Q: The target is the mitochondrial import inner membrane translocase subunit TIM8, from Embryophyta: MDPSMANNPELLQFLAQEKERAMVNEMVSKMTSVCWDKCITSAPGSKFSSSESSCLTHCAQRYMDMSMIIMKRFNSQ

The starting nanobody, numbered sequentially along its chain, is: QVQLVESGGGLVRPGGSLRLSCAASGSLFRYYLMGWYRQAPGKQRELVARINIFGSTDYADSVKGRFTISRDNAKNAVYLQMNSLKPEDTAVYYCNAVLGVGGELQYWGQGTQVTVSS

Computed backbone of the complex, before any changes:
């Protein structure tokens, strides 16, 4: 990084925001991929069935609950 | 950068109630694991309550049944309703926001004092 650019507060704020967006995108993409594989077993129609919608919702919730548990275990080391 | 500002602390008698609020900046609030921590004089900071992006909650055993965490993504806010307050709840209460599996991005508020005394 150019030293003159490192002292630019607008650039530093932009880079921090880009890092946050990248982390959110990674989290959502991973969760979506895992839950799709579990819940969508055939080519879906124009809408999700009620059982597909319920499966996706519960999978997403469990994924984020497990993330809290994993974070706790790593932080104890 | 997320900025967190707590409010609602104060002096209250045992058995009383307080509601803490934490206002957050930024457009990514709804993706954060939000939490309340507290630190009494001479003690380490401890978890009080946290709430994930889907509303699942986790509480310290010492506050279960008395405290309730909630969030309002439209207002970029998280709340702690504290009922049946005890002198041992006296502490500075901090709002916390976490993003990433290992907590790679963490933000803390400046804290709000809660004092429970007769």
């Amino acid at each position: 990084m150019d030293p003159s650019m490192a002292n630019n507060p607008e650039l530093l704020q932009f880079l921090a925001q880009e890092k946050e967006r990248a982390m959110v995108n990674e989290m959502v993409s991973k969760m979506t991929s895992v839950c799709w594989d579990k819940c969508i077993t055939s080519a879906p129609g124009s809408k999700f069935s009620s059982s597909e919608s319920s499966c996706l919702t519960h999978c997403a919730q469990r994924y984020m609950d497990m993330s809290m548990i994993i974070m706790k275990r790593f932080n104890s080391q | 950068q997320v900025q967190l500002v707590e409010s609602g602390g104060g002096l209250v008698r045992p058995g009383g109630s307080l509601r803490l609020s934490c206002a957050a900046s930024g457009s990514l609030f709804r993706y954060y694991l939000m939490g309340w921590y507290r630190q009494a004089p001479g003690k380490q900071r401890e978890l009080v309550a946290r709430i994930n992006i889907f509303g699942s909650t986790d509480y310290a055993d010492s506050v279960k049944g008395r405290f309730t965490i909630s969030r309002d993504n439209a207002k970029n806010a998280v709340y702690l309703q504290m009922n049946s307050l005890k002198p041992e709840d006296t502490a500075v209460y901090y709002c916390n926001a976490v993003l990433g599996v290992g907590g790679e991005l963490q933000y803390w508020g400046q804290g709000t004092q809660v004092t429970v005394s007769s």

A: Every structure and outcome here is computed, with no laboratory measurement behind it.

Q: The first round is R50T in CDR2, where the binder's Arg50 rests against target Met68. Would it hurt how this binder sticks to the target?

A: No, likely no real effect, so the starting design remains the running best. Thr50 only grazes target Met68 and Lys72. New framework contacts, from Tyr37 to target Asn75 and Leu47 to target Lys72, may offset the lost packing.

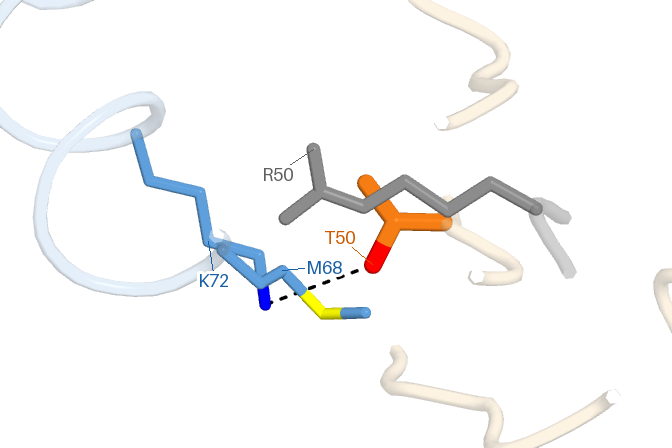
R50T beside target Met68 and Lys72, with the old side chain gray, the new one orange and target residues blue. Only one of the repeated predictions is pictured each time, with dashes for its possible hydrogen bonds; some don't hold up in repeat predictions, and the text doesn't count them.

Q: Ile53 in CDR2 packs against target Met64. True or false: compared with the running best, I53G changes binding very little.

A: True, as predicted, and it is not kept. Gly53 makes no lasting contact and neighboring Phe54 loses target Met31, while binder Val101 picks up target Ile70. The isoleucine seems dispensable.

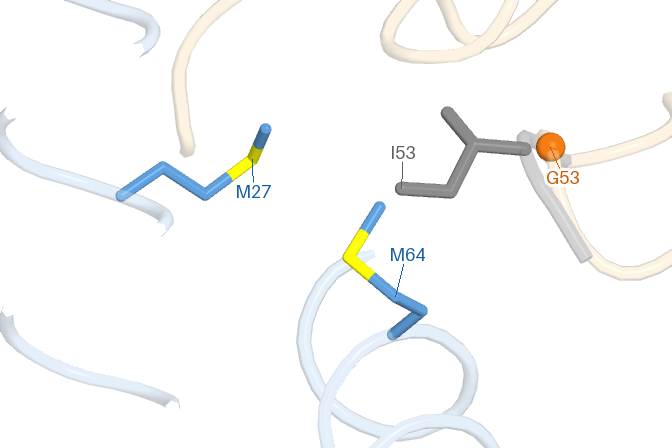
I53G with target Met27 and Met64.

Q: Tyr107 in CDR3 hydrogen-bonds to target Glu20. Is the Y107H variant better, worse or the same as the running best?

A: Better, by prediction, and it becomes the running best. His107 has no steady contact with the target, and binder Glu104 loses target Met23, but binder Tyr32 now packs against Glu20. Perhaps the smaller ring lets Tyr32 settle there. The same packing appears in both earlier rounds without a gain, though, so the contacts don't fully explain this.

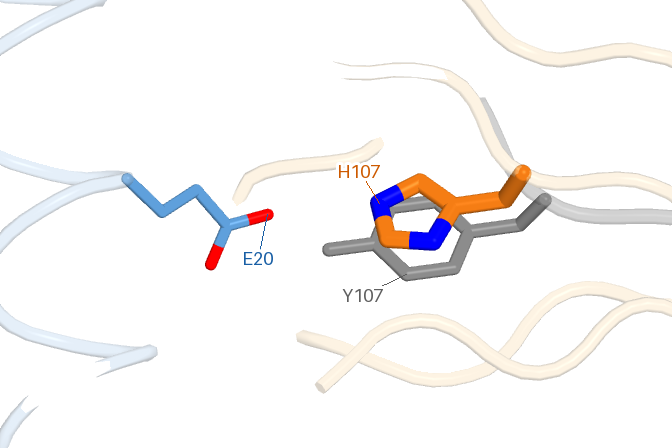
Y107H with target Glu20.

Q: In this design, binder Arg50 packs against target Met68 and Lys72 and hydrogen-bonds to the Met68 backbone. What is the net effect on binding of R50N?

A: A large predicted gain, so the running best now carries Y107H/R50N. Asn50 still lies against Met68. Binder Leu33 gains target Ser67, and framework Tyr37 and Arg45 hydrogen-bond to the backbones of target Met71 and Asn75, respectively.

Removing a long, positive side chain beside target Lys72 may let the framework approach the helix. Threonine is also short and neutral, yet gave no gain before Y107H, so asparagine's particular shape or the background may matter.

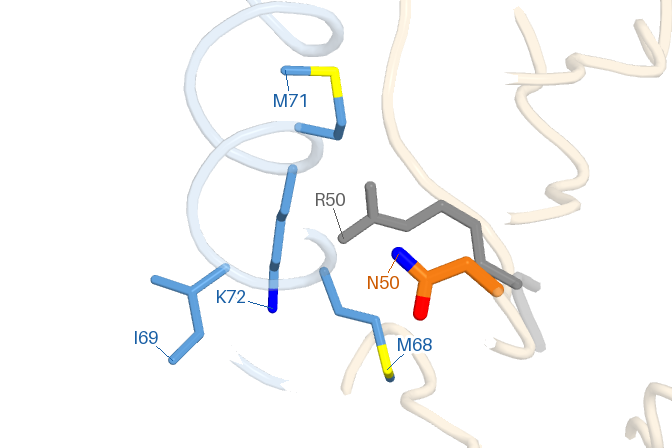
R50N with target Met68, Ile69, Met71 and Lys72.

Q: Tyr32 in CDR1 both hydrogen-bonds to target Glu20 and packs against it. Does Y32N weaken or strengthen the association?

A: It is predicted to weaken it and is dropped. Asn32 holds no steady contact, and binder Phe54 and Leu99 lose target Met31 and Met27, respectively. Asparagine can donate hydrogen bonds, but probably lacks the ring's reach and packing surface.

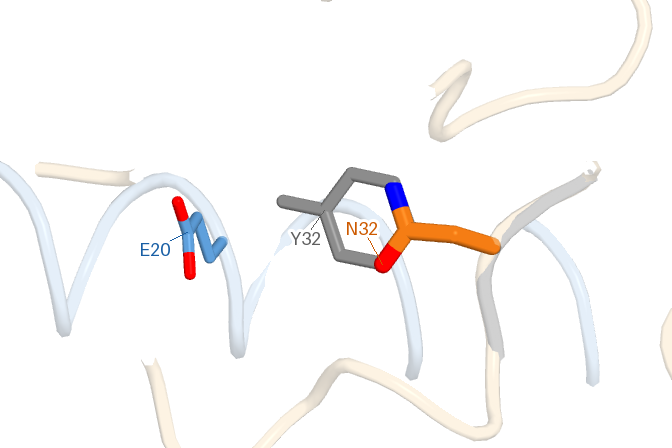
Y32N with target Glu20.

Q: Gly102 in CDR3 only brushes target Met71. Is binding gained or reduced with G102A?

A: Neither; predicted binding is unchanged, and glycine stays. Ala102 skims target Ile70 and Met71, presumably too lightly for an extra methyl group to matter.

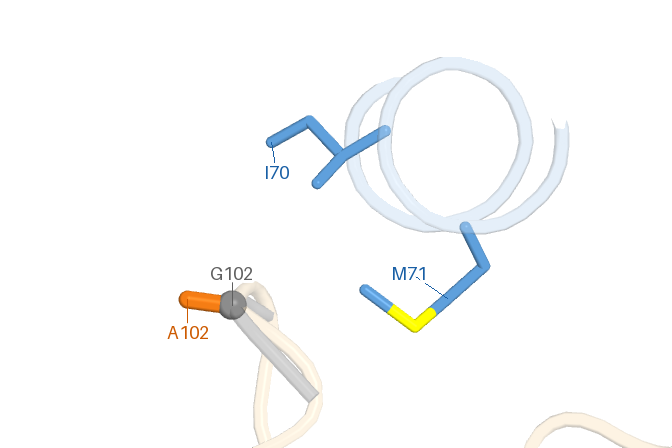
G102A with target Ile70 and Met71.

Q: Tyr31 in CDR1 lies against target Val24. Would Y31F hurt binding?

A: No, likely no real effect, and the running best stands. Phe31 keeps the Val24 contact, which suggests that this nonpolar patch has no need for the hydroxyl.

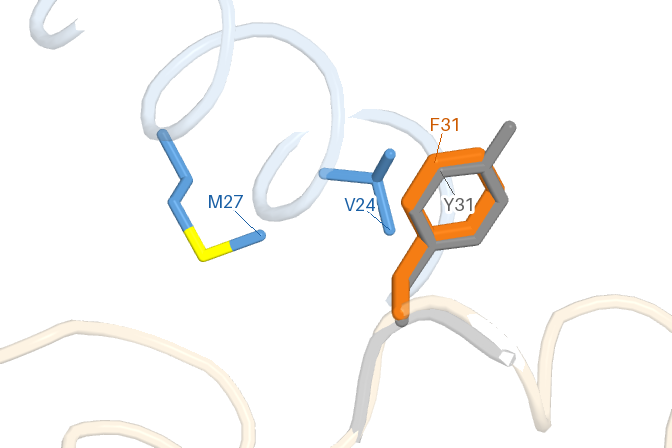
Y31F with target Val24 and Met27.

Q: Back to binder Gly102, at the fringe of target Met71. True or false: G102R changes binding very little.

A: True in the prediction, so it is not adopted. Arg102 makes only glancing contact with target Ile70, Met71 and Phe74. The position probably faces enough solvent to accommodate a long, charged side chain.

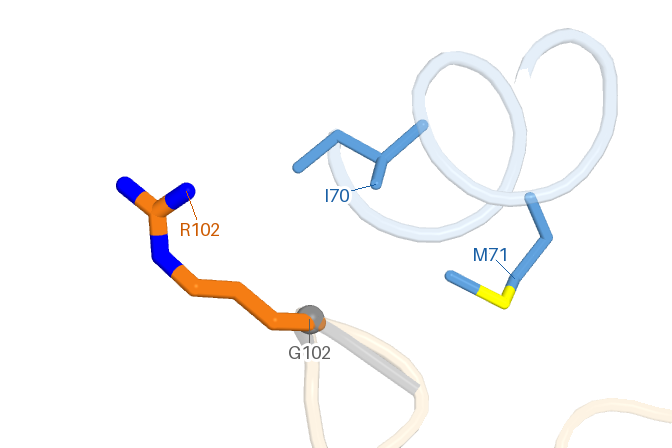
G102R with target Ile70 and Met71.

Q: Y31G replaces the binder's ring that sits on target Val24. Is this variant better, worse or the same?

A: Worse, as modelled, and Tyr31 stays. Gly31 loses Val24 and scarcely reaches target Met27. Together with Y31F, this suggests that the ring's hydrophobic bulk is what counts, though glycine may also loosen the loop.

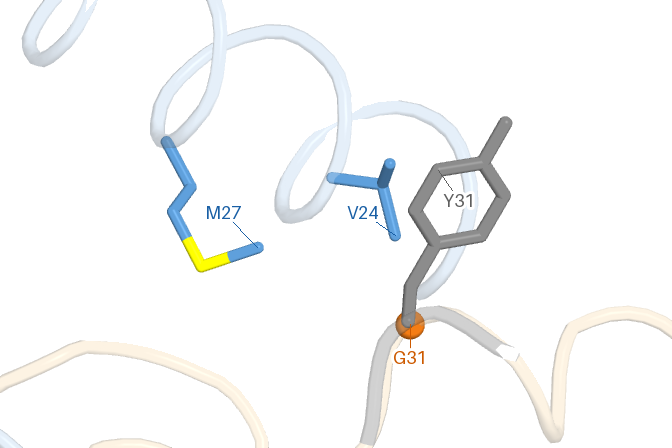
Y31G with target Val24 and Met27.

Q: Leu28 in CDR1 packs against target Glu20 and Arg21. What is the net effect of L28Y?

A: No net effect is predicted, so leucine remains. Tyr28 keeps those contacts and adds target Val24, while binder Tyr31 gains target Met27. Leucine apparently already covers the nonpolar stems of the charged residues well enough.

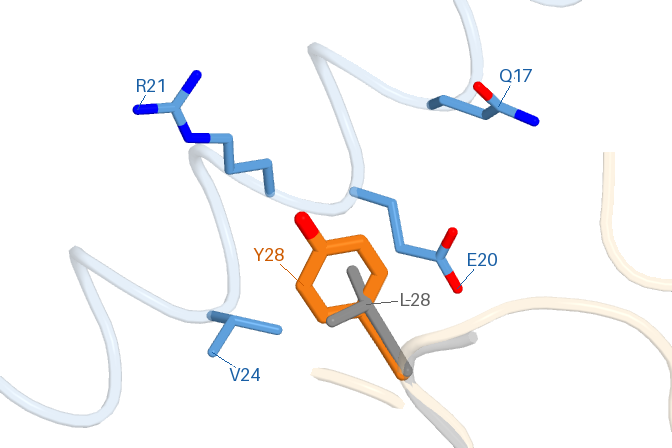
L28Y with target Gln17, Glu20, Arg21 and Val24.

Q: Y32K puts lysine where the binder's tyrosine packs and hydrogen-bonds with target Glu20. Does it weaken or strengthen the association?

A: It weakens it greatly in the prediction and is discarded. No reliable bound arrangement emerges, so there are no new contacts to interpret. Lysine could in principle pair with glutamate, but a flexible, charged chain may be a poor stand-in for a rigid ring.

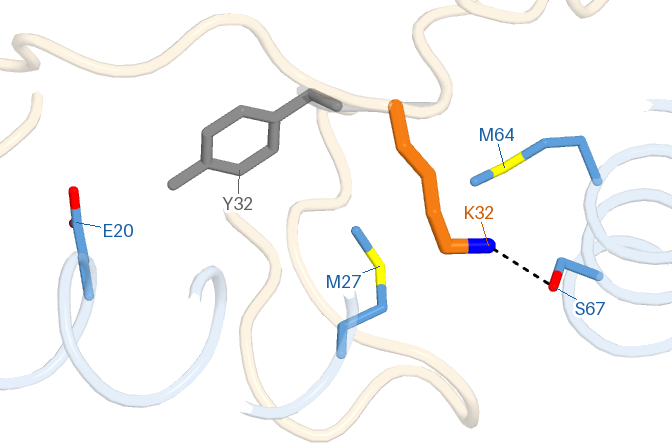
Y32K with target Glu20, Met27, Met64 and Ser67.

Q: Returning to binder Leu28, which leans on target Glu20 and Arg21, is binding gained or reduced with L28P?

A: Reduced, by prediction, so the running best holds. Pro28 has no lasting contact, and binder Phe54 loses target Met31, although binder Ser27 gains a hydrogen bond to Glu20. Proline probably lacks the reach of leucine or tyrosine and may bend CDR1.

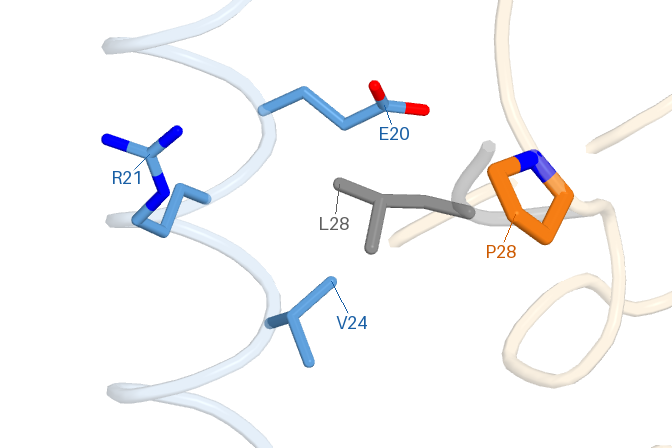
L28P with target Glu20, Arg21 and Val24.

Q: Y31W enlarges the binder's ring on target Val24. Would it hurt?

A: No, little change is expected, and it is not carried forward. Trp31 spreads over target Val24, Met27 and Val28, while binder Phe54 loses target Met31. Any of the aromatic rings tried seems sufficient here.

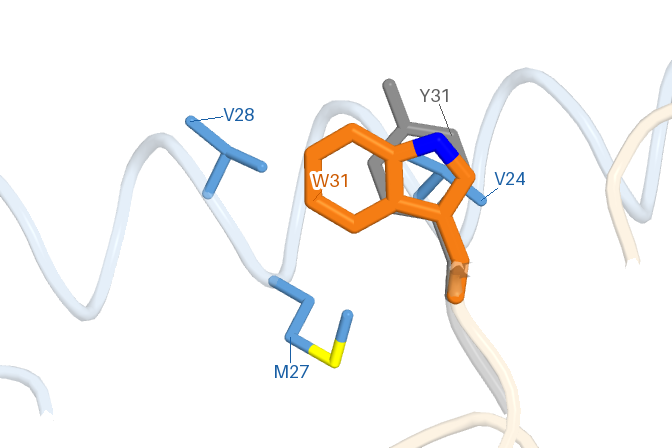
Y31W with target Val24, Met27 and Val28.

Q: Next is Y32P, at the binder tyrosine that hydrogen-bonds and packs with target Glu20. True or false: it changes binding very little.

A: False; predicted binding deteriorates sharply, and Tyr32 is retained. Pro32 lies against target Met27 and Met64 instead. Binder Leu28 loses target Glu20 and Arg21, and binder Tyr31 loses target Val24.

New hydrogen bonds, from the backbones of binder Gln1 and Gly26 to target Gln13 and from binder Ser27 to Glu20, do not compensate. Besides removing the ring and hydroxyl, proline appears to displace CDR1.

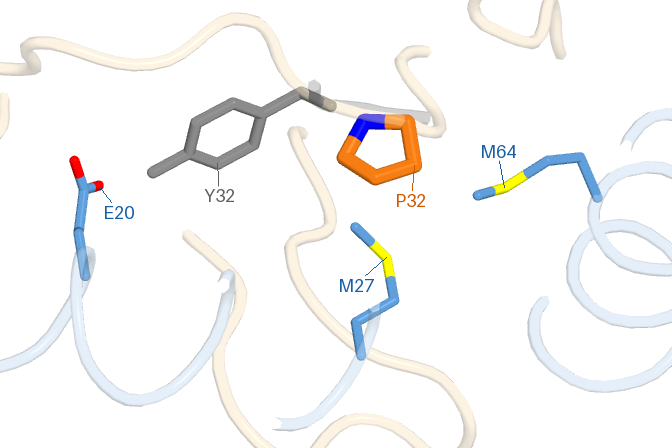
Y32P with target Glu20, Met27 and Met64.

Q: Asp58 in CDR2 forms a salt bridge with target Lys72. Is the D58E variant better, worse or the same?

A: The same, as computed, so aspartate stays. Glu58 preserves the salt bridge, and the flexible lysine can presumably adjust to either length of acid.

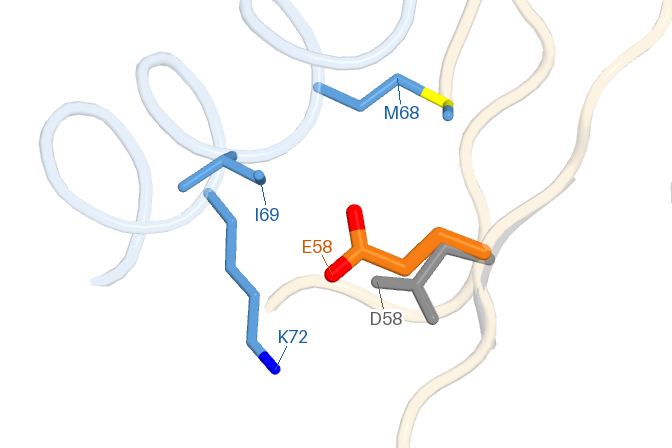
D58E with target Met68, Ile69 and Lys72.

Q: Thr57 in CDR2 lightly brushes target Met68. What is the net effect of T57W?

A: None is predicted, and it is left out. Trp57 also just grazes Met68, suggesting that its bulk points away from the target. Elsewhere, binder Gln44 gains a hydrogen bond to the backbone of target Gln77, with no evident benefit.

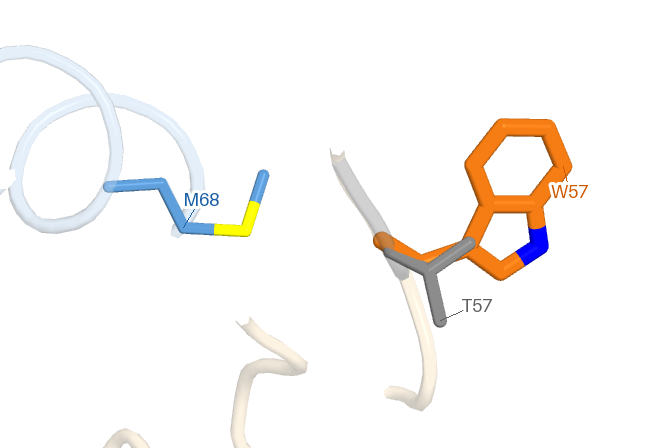
T57W with target Met68.

Q: I53V shortens the binder's side chain against target Met64. Does it weaken or strengthen the association?

A: It is predicted to do neither, and isoleucine stays. Val53 still packs against Met64. As with I53G, the position seems to ask little of its side chain.

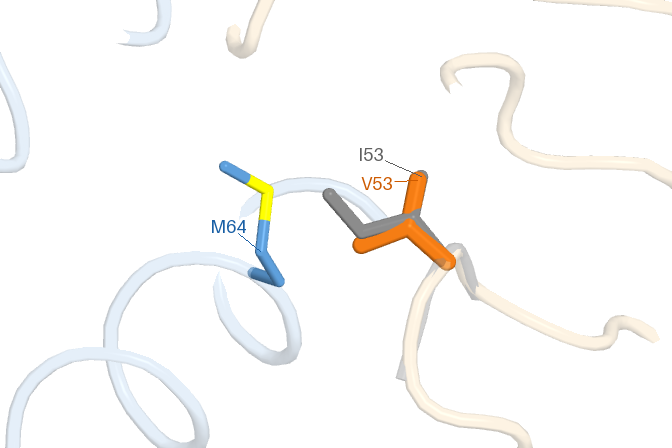
I53V with target Met64.

Q: Which design is best overall?

A: The Y107H/R50N variant, predicted to bind far better than the start, with a moderately confident modelled interface: QVQLVESGGGLVRPGGSLRLSCAASGSLFRYYLMGWYRQAPGKQRELVANINIFGSTDYADSVKGRFTISRDNAKNAVYLQMNSLKPEDTAVYYCNAVLGVGGELQHWGQGTQVTVSS

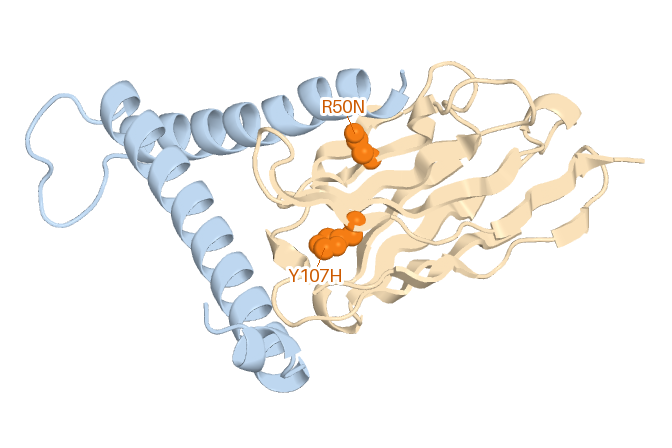
The whole final complex, with the target pale blue, the binder pale orange and the side chains that differ from the start as orange spheres.

Q: What does this target want from a binder?

A: The predictions favor nonpolar side chains against its methionine-rich helices, with polar partners for its charged residues. CDR1 is sensitive to substitution. It does best with tyrosine at 32 for target Glu20, an aromatic ring at 31 over target Val24, and leucine or tyrosine at 28 along target Glu20 and Arg21.

The gains come with short, neutral asparagine at binder position 50, beside target Met68, and histidine at 107, whose role is unclear. Either acid at 58 pairs with target Lys72. Binder positions 53, 57 and 102 tolerate the substitutions tried, without benefit.

Other modelled contacts are not tested by substitution. Binder Phe54 covers target Met31, Ala60, Gln61 and Met64, binder Leu33 and Val98 meet target Met71, and binder Leu99 spans target Glu20, Met23, Val24 and Met27. Binder Asn52 and Ser56 hydrogen-bond to target Asp65, while framework Tyr37, Arg45 and Trp108 engage target Asn75.

The predictions argue against proline at binder position 28, glycine at 31, and asparagine or, especially, lysine or proline at 32.